# Designing a minibinder for NAD(P)H-dependent oxidoreductase subunit E

The binder covers a surface of NAD(P)H-dependent oxidoreductase subunit E where helices rich in aromatic and aliphatic side chains adjoin strands and loops carrying polar and acidic groups. Every structure and outcome here is a computed prediction of the interface, untested by experiment.

Target sequence: MTPERERRGAQLVAKYPNAQSALIPFLQACQEEDGYVSGDAIRDAAELTGITPAEVESIASFYSLLFKEPVGKHVIQVCRTLSCMLRGADELRDHARMRLGLANGETSADGRFTYEEVECLAACDRAPCLQHNLEFHYDVTPEDFDRQLERWRAEEPAVTMPAE

Starting 80-residue minibinder: GKPLSLYQLIKLHNKLMQARHEFEQNGPPAILLPPILEYFREMVDEAPDSPEMRRIKRKVRELIRELIRMVEEYEHRHHH

Folding the sequences together gives this model.
Amino acid sequence: MTPERERRGAQLVAKYPNAQSALIPFLQACQEEDGYVSGDAIRDAAELTGITPAEVESIASFYSLLFKEPVGKHVIQVCRTLSCMLRGADELRDHARMRLGLANGETSADGRFTYEEVECLAACDRAPCLQHNLEFHYDVTPEDFDRQLERWRAEEPAVTMPAE
Amino acid sequence: GKPLSLYQLIKLHNKLMQARHEFEQNGPPAILLPPILEYFREMVDEAPDSPEMRRIKRKVRELIRELIRMVEEYEHRHHH
């Protein structure tokens, strides 16, 4: 562990009553320094926090994915669970893919839409359903989807807020 | 840490929901360690407070609170 990284780790641990709370901020600091989270960073984080190296690696993988791609202002999630598919979610999925021009996990070229297919929306009795920014929409027909998409497309992304 | 964006809050929520499902099947995965959840709660609290962000932040806070309770009860049963 470099002297700089050691100082950062000590500062982060001191911020929290439990050293395990420093895990993610420490890994983020390592990623900022190295451009990725190395095996050495995993071992250093495990030593710093007392979390096992395997658990650190699992958490680091999630954290890396969290920041991997540009953020869509409109996050659209469609259920792909079998029970939802039996109620027509496959038709909604196919329609959404076509209208957005996106496959599962993709973000539109303009950065406005991210499309995902998810396993558990907990609304299968109200399928076909989708979530838009964690807000449920139930009994979604292709026509309902098109109306919502036109509304979302008419919204301009926030570019900048006026300076005071 | 850096403040979370809208997308990152949604991804965090999705991951925590997946982890809750895994917990119900196999016991708590490592991302649900209470000190890790407390870090996520702080990140959520520091995120900007636009109206839509407030709604999303509320959803994520409620889930984190529920998960902390679930994991602490699980640990109590296994630490007698």

Each design is made from and compared with the template, the best design so far. Mutations always refer to the binder.

## Design 1

What does P35L, in helix 2, do to the starting design?

Prediction: Binding is greatly reduced. Binder Pro35 nestles against target Asn18, Gln20 and Ser21, with a backbone hydrogen bond to Ser21. The leucine variant cannot be placed reliably on the target, so its contacts are unknown. Leucine may be too bulky here.

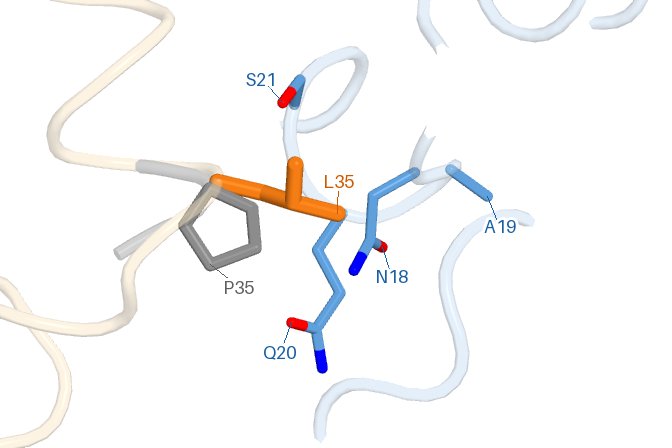
P35L laid onto the earlier pose near target Asn18, Gln20 and Ser21, with the old side chain gray, the new one orange and target residues blue. Here and below, any dashes link polar atoms that lie close in one sampled model; the discussion ignores those that don't recur across predictions.

## Design 2

How does I31V, in the loop before helix 2, fare?

Prediction: Binding improves, and this becomes the template. Binder Ile31 touches only target Phe62, whereas Val31 also reaches Ile59 and Tyr63, hydrogen-bonding to the latter through its backbone. The smaller side chain may let the loop settle closer. Binder Lys2 also gains a salt bridge to target Glu69.

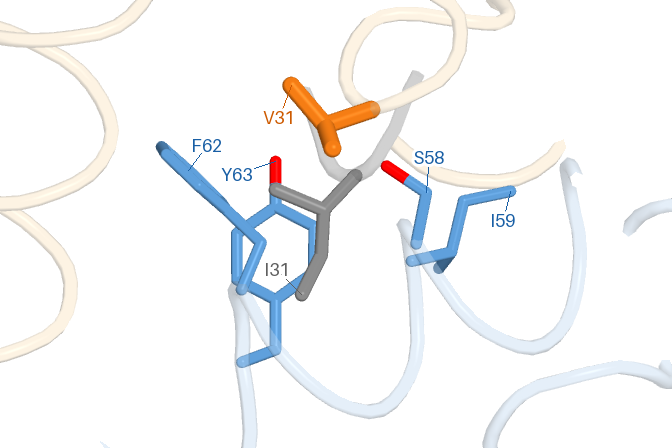
I31V beside target Ile59, Phe62 and Tyr63.

## Design 3

What follows from K15E/L33T, in helix 1 and the loop after it?

Prediction: The pair reduces binding. Binder Lys15 lies against target Phe62 and Tyr63 and hydrogen-bonds to the Phe62 backbone; Glu15 still touches Phe62 but bonds to target Ser64 instead. Binder Leu33 contacts target Ile51, while Thr33 only grazes Gln20. The binder shifts, losing salt bridges to target Glu69 and Glu116. Neither mutation can be blamed alone.

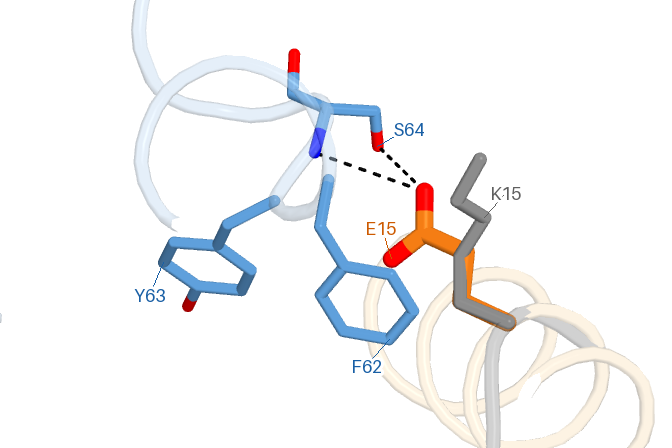
K15E near target Phe62, Tyr63 and Ser64, with the old binder laid onto the new pose.

## Design 4

Does Q8G, in helix 1, change binding?

Prediction: Binding is reduced. Binder Gln8 rests on target Pro70, but glycine merely brushes Leu66, and the salt bridge to target Glu69 disappears. Lost packing and glycine's tendency to loosen helices could both contribute.

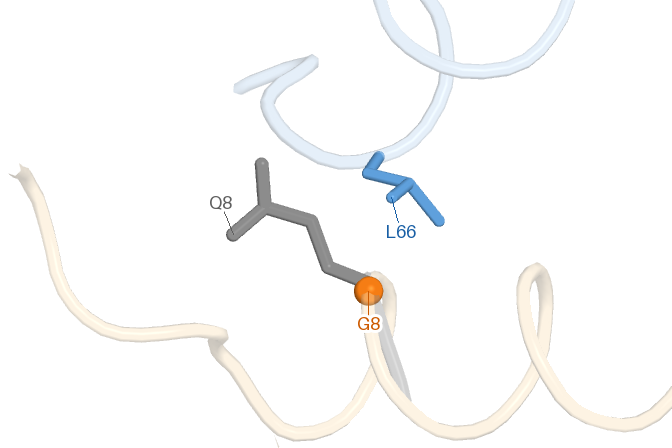
Q8G near target Leu66, with the old binder laid onto the new pose.

## Design 5

What is the effect of the loop mutations A30L/L32F?

Prediction: Together they reduce binding. The larger side chains find no new partners: binder position 30 still meets target Glu55, and position 32 still skims Tyr63. Contacts elsewhere lapse, including binder Leu33 with target Ile51, suggesting that the added bulk unsettles the loop.

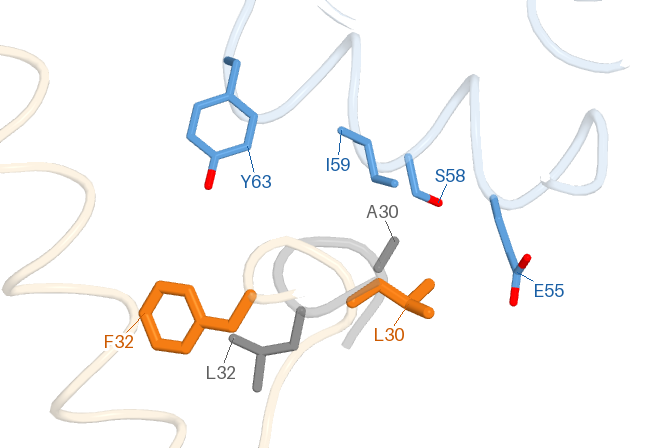
A30L/L32F beside target Glu55, Ile59 and Tyr63.

## Design 6

How does L4T/Y39F, in the N-terminal loop and helix 2, compare with the template?

Prediction: It shows reduced binding. Binder Tyr39 contacts target Tyr16, Ile24 and Pro25 and hydrogen-bonds to Gln28. Phenylalanine, lacking the hydroxyl, loses that bond and sits against target Ile24 and Tyr63 in a shifted pose. Binder position 4 gives up a faint contact with target Leu66. The hydroxyl may matter, but its effect is not isolated.

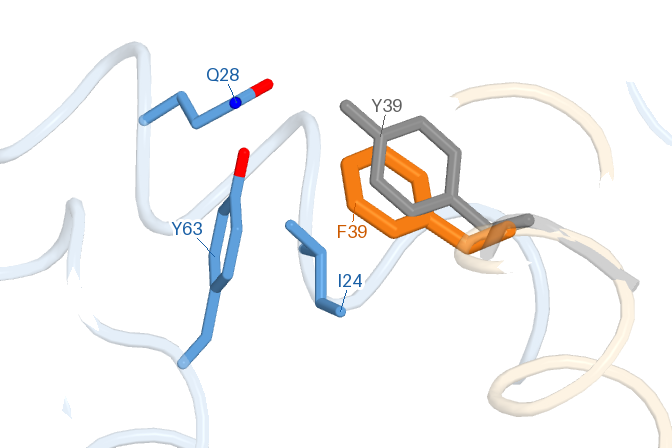
Y39F near target Ile24, Gln28 and Tyr63, with the old binder laid onto the new pose.

## Design 7

What happens with L16P/F40I, in helices 1 and 2?

Prediction: Binding is reduced. Binder Leu16 leans on target Tyr63, whereas Pro16 has no lasting contact. Binder Ile40 keeps the phenylalanine's contacts with target Ile24 and Tyr63 but loses Leu66, and the pose moves. Proline may distort helix 1, isoleucine may underfill the hydrophobic patch, or both.

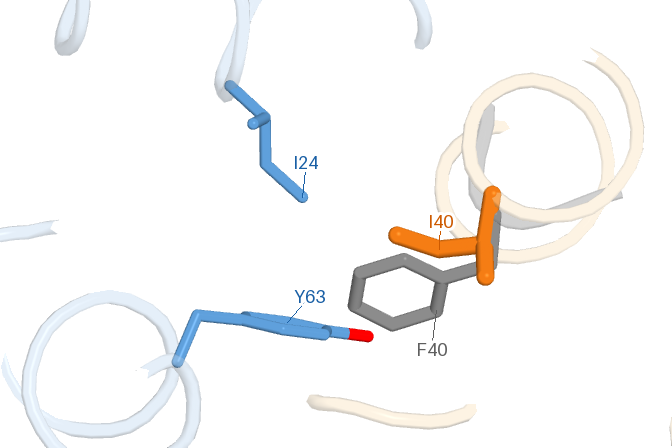
F40I near target Ile24 and Tyr63, with the old binder laid onto the new pose.

## Design 8

How does binding respond to V31W in the loop?

Prediction: It is reduced. Binder Trp31 touches target Ser58, Ile59 and Phe62 but forfeits valine's packing and backbone hydrogen bond with Tyr63. Since isoleucine also trails valine, a compact side chain seems to suit this spot.

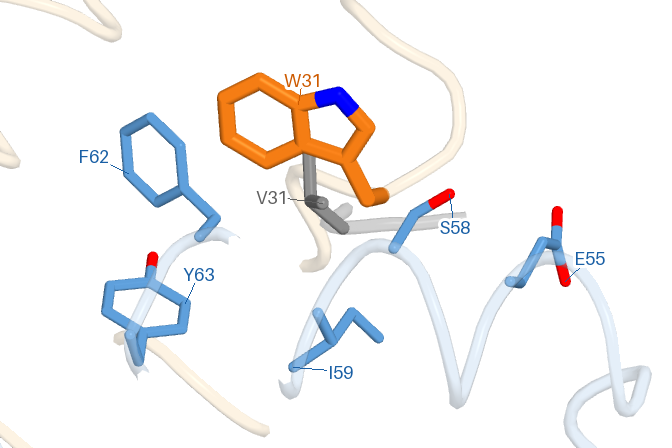
V31W beside target Ser58, Ile59, Phe62 and Tyr63.

## Design 9

What does P35A do in helix 2?

Prediction: Binding is essentially unchanged, and the template keeps proline. Binder Ala35 preserves the contacts with target Asn18, Gln20 and Ser21, including the backbone hydrogen bond. Set beside the leucine result, this suggests that small size matters more than the proline ring.

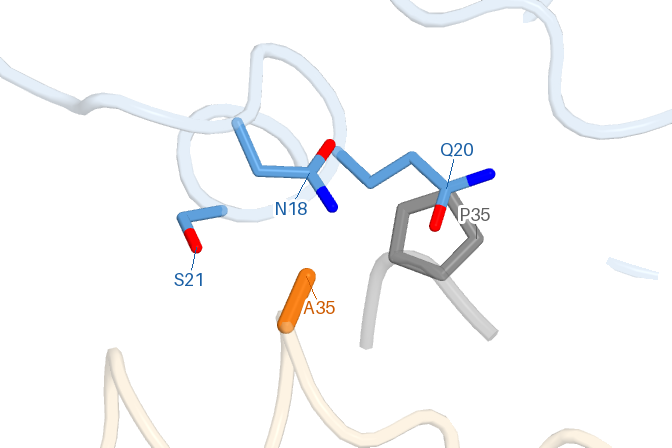
P35A beside target Asn18, Gln20 and Ser21.

## Design 10

What comes of K2R/K15F, in the N-terminal loop and helix 1?

Prediction: These mutations reduce binding. Although still positive, binder Arg2 loses the lysine's salt bridge to target Glu69 and only grazes Phe67. Binder Phe15 stays against target Phe62, but its ring cannot donate the lysine's hydrogen bond to that backbone, and contact with Tyr63 goes too. Either loss could be responsible.

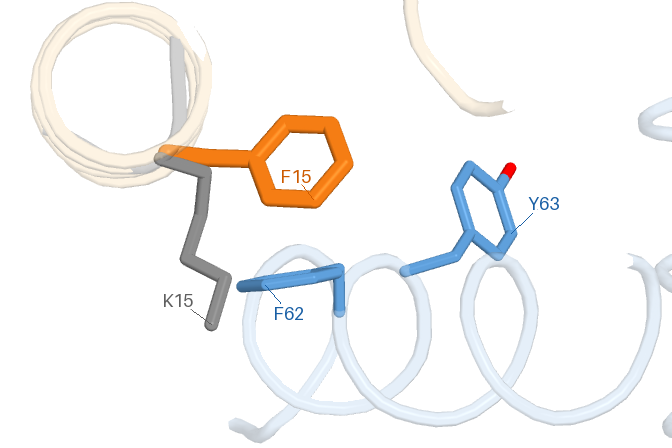
K15F near target Phe62 and Tyr63, with the old binder laid onto the new pose.

## Design 11

Where does the loop mutation L33N leave binding?

Prediction: Binding is improved, and L33N joins I31V in the template. Binder Asn33 trades leucine's hydrophobic contact with target Ile51 for a hydrogen bond to Gln20. An amide can both donate and accept hydrogen bonds, which plausibly suits this polar neighbor.

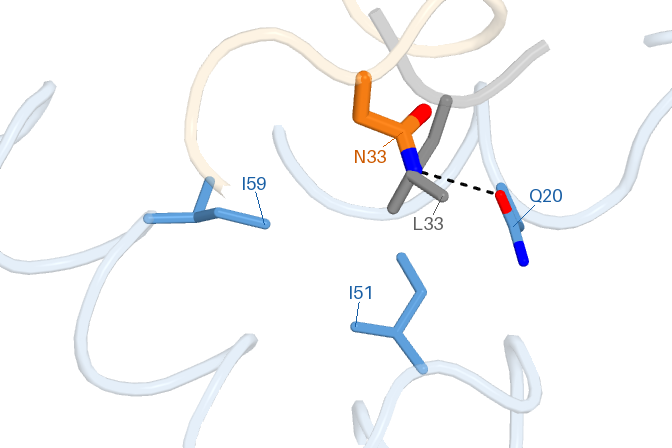
L33N beside target Gln20, Ile51 and Ile59.

## Design 12

Does K59G, in helix 3, make a difference?

Prediction: It reduces binding. Neither binder Lys59 in this template nor Gly59 holds a steady target contact, so local contacts do not explain the result. Glycine may destabilize the helix; elsewhere, binder Tyr7 loses touch with target Val75.

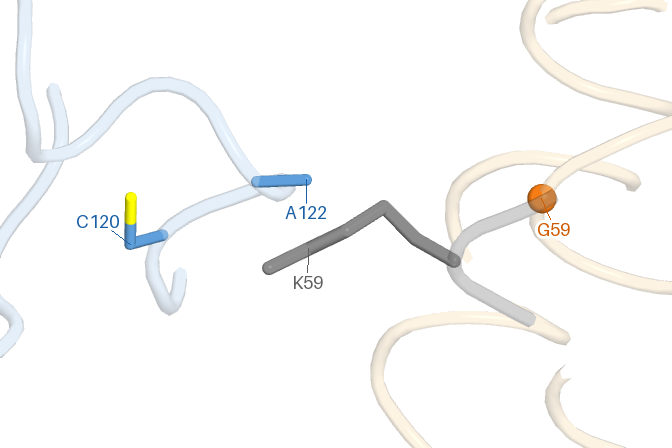
K59G with target Cys120 and Ala122.

## Design 13

How does L37I/E52R, in helices 2 and 3, fare?

Prediction: Binding improves, and both mutations enter the template. Binder Arg52 retains glutamate's contact with target Phe136 and adds hydrogen bonds to Gln131 and the Leu134 backbone. Binder position 37 loses its glancing contact with target Tyr63. Meanwhile, binder Lys11 and Asn14 gain hydrogen bonds to the backbones of target Lys68 and Glu117, respectively. Arginine's reach and hydrogen-bond donors offer a likely explanation, though L37I may contribute.

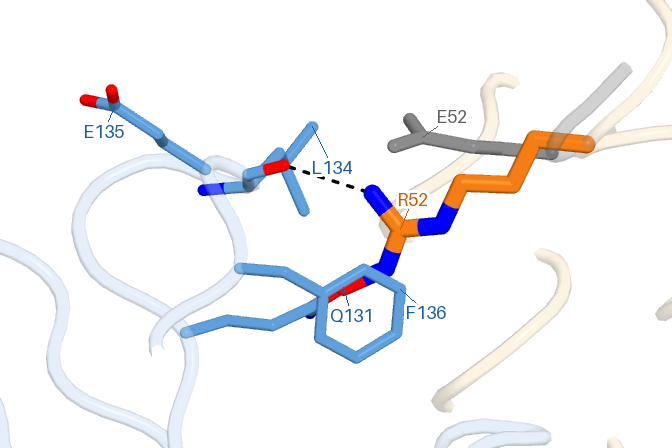
E52R beside target Gln131, Leu134 and Phe136.

## Design 14

What is the outcome of F40W, in helix 2?

Prediction: Binding is reduced. Binder Phe40 fits among target Ile24, Phe62, Tyr63 and Leu66. Tryptophan loses Phe62, the pose shifts, and binder Leu4 and Gln8 leave target Phe67. The patch appears matched to phenylalanine's size and shape.

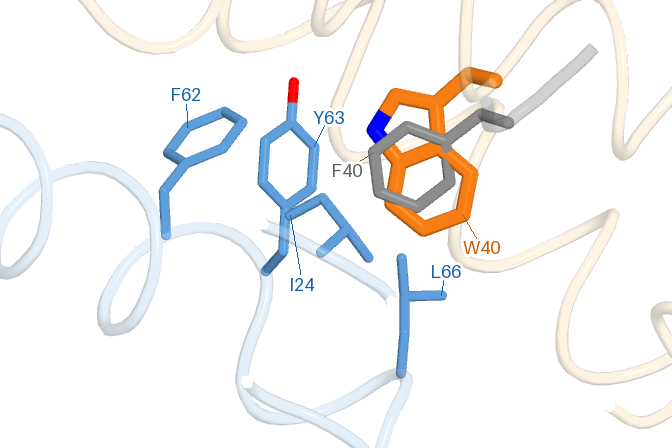
F40W among target Ile24, Phe62, Tyr63 and Leu66.

## Design 15

What about H13F/F40W, in helices 1 and 2?

Prediction: This combination reduces binding. Binder His13 lightly touches target Glu119 and Cys120, while Phe13 finds no stable partner. Binder Trp40 exchanges target Phe62 for Phe67 as the pose shifts. F40W alone already lowers predicted binding, and H13F does not rescue it.

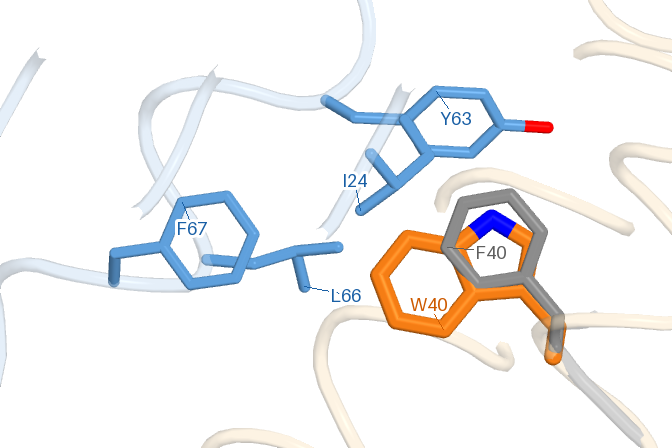
F40W near target Ile24, Tyr63, Leu66 and Phe67, with the old binder laid onto the new pose.

## Design 16

How does K11I/H13F, within helix 1, affect binding?

Prediction: Binding is sharply reduced. Binder Lys11 lies along target Leu66 and hydrogen-bonds to the backbones of Leu65 and Lys68; isoleucine keeps only the packing. Binder Phe13 again lacks a partner, the pose moves, and binder Asn14 loses its bond to target Glu117. This design alone cannot separate the mutations' effects.

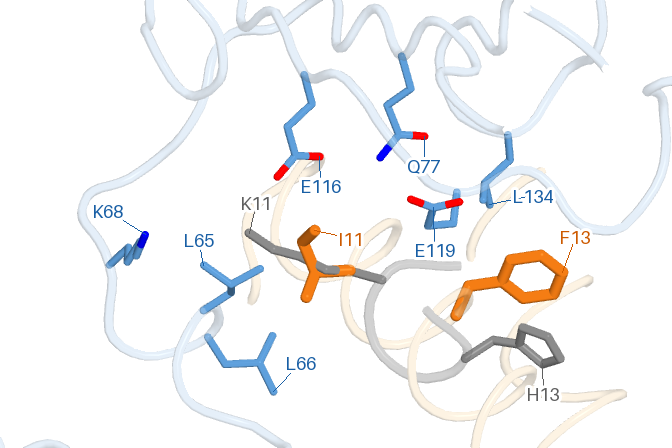
K11I/H13F with target Leu65, Leu66, Lys68 and Glu119.

## Design 17

What does K11I, in helix 1, do by itself?

Prediction: It greatly reduces binding, even without H13F. Binder Ile11 still meets target Leu66 but has no amino group to bond with the backbones of Leu65 and Lys68. The lysine's polar tip therefore appears to be an important anchor.

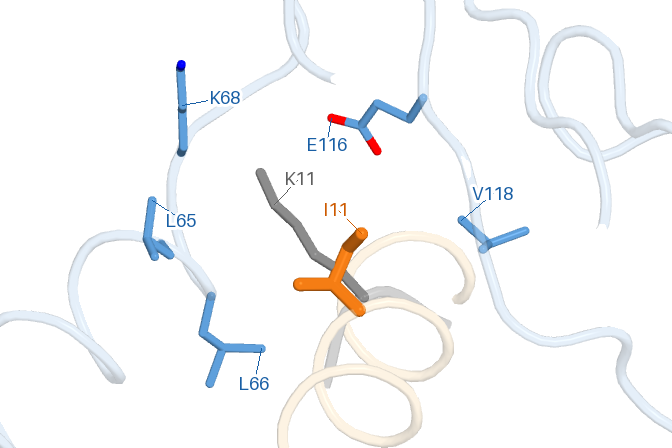
K11I beside target Leu65, Leu66, Lys68 and Glu116.

## What this target wants from a binder

The best overall is design 13, carrying I31V/L33N/L37I/E52R. Its interface is modelled with confidence, and predicted binding is greatly improved over the start.

Final sequence: GKPLSLYQLIKLHNKLMQARHEFEQNGPPAVLNPPIIEYFREMVDEAPDSPRMRRIKRKVRELIRELIRMVEEYEHRHHH

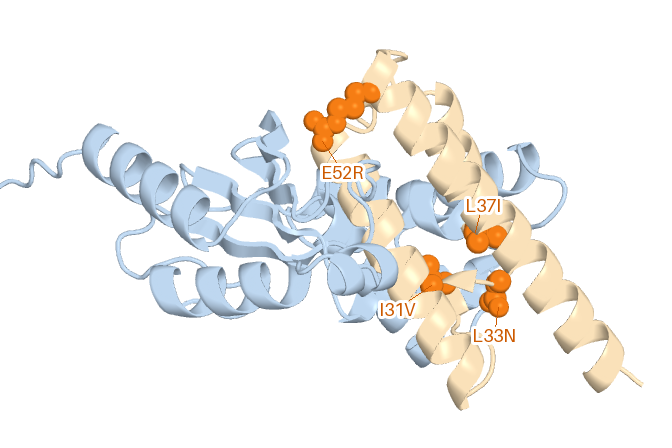
The final complex, with the target pale blue, the binder pale orange and side chains that differ from the start as orange spheres.

The predictions favor close hydrophobic packing bordered by hydrogen bonds. Binder Leu12, Leu16, Val31, Phe40 and Met43 cover the patch around target Phe62, Tyr63, Leu66 and Phe67. Single mutations support lysine at binder position 11 for bonding to the target backbone, compact valine at 31, hydrogen-bonding asparagine at 33, a small residue at 35 and phenylalanine at 40. Binder Lys15, Tyr39 and Arg52, which combine packing with polar tips, also look favorable, though they are tested only in paired mutations.

The predictions disfavor extra bulk at binder positions 31, 35 and 40, glycine at helical positions 8 and 59, and a purely hydrophobic replacement for Lys11.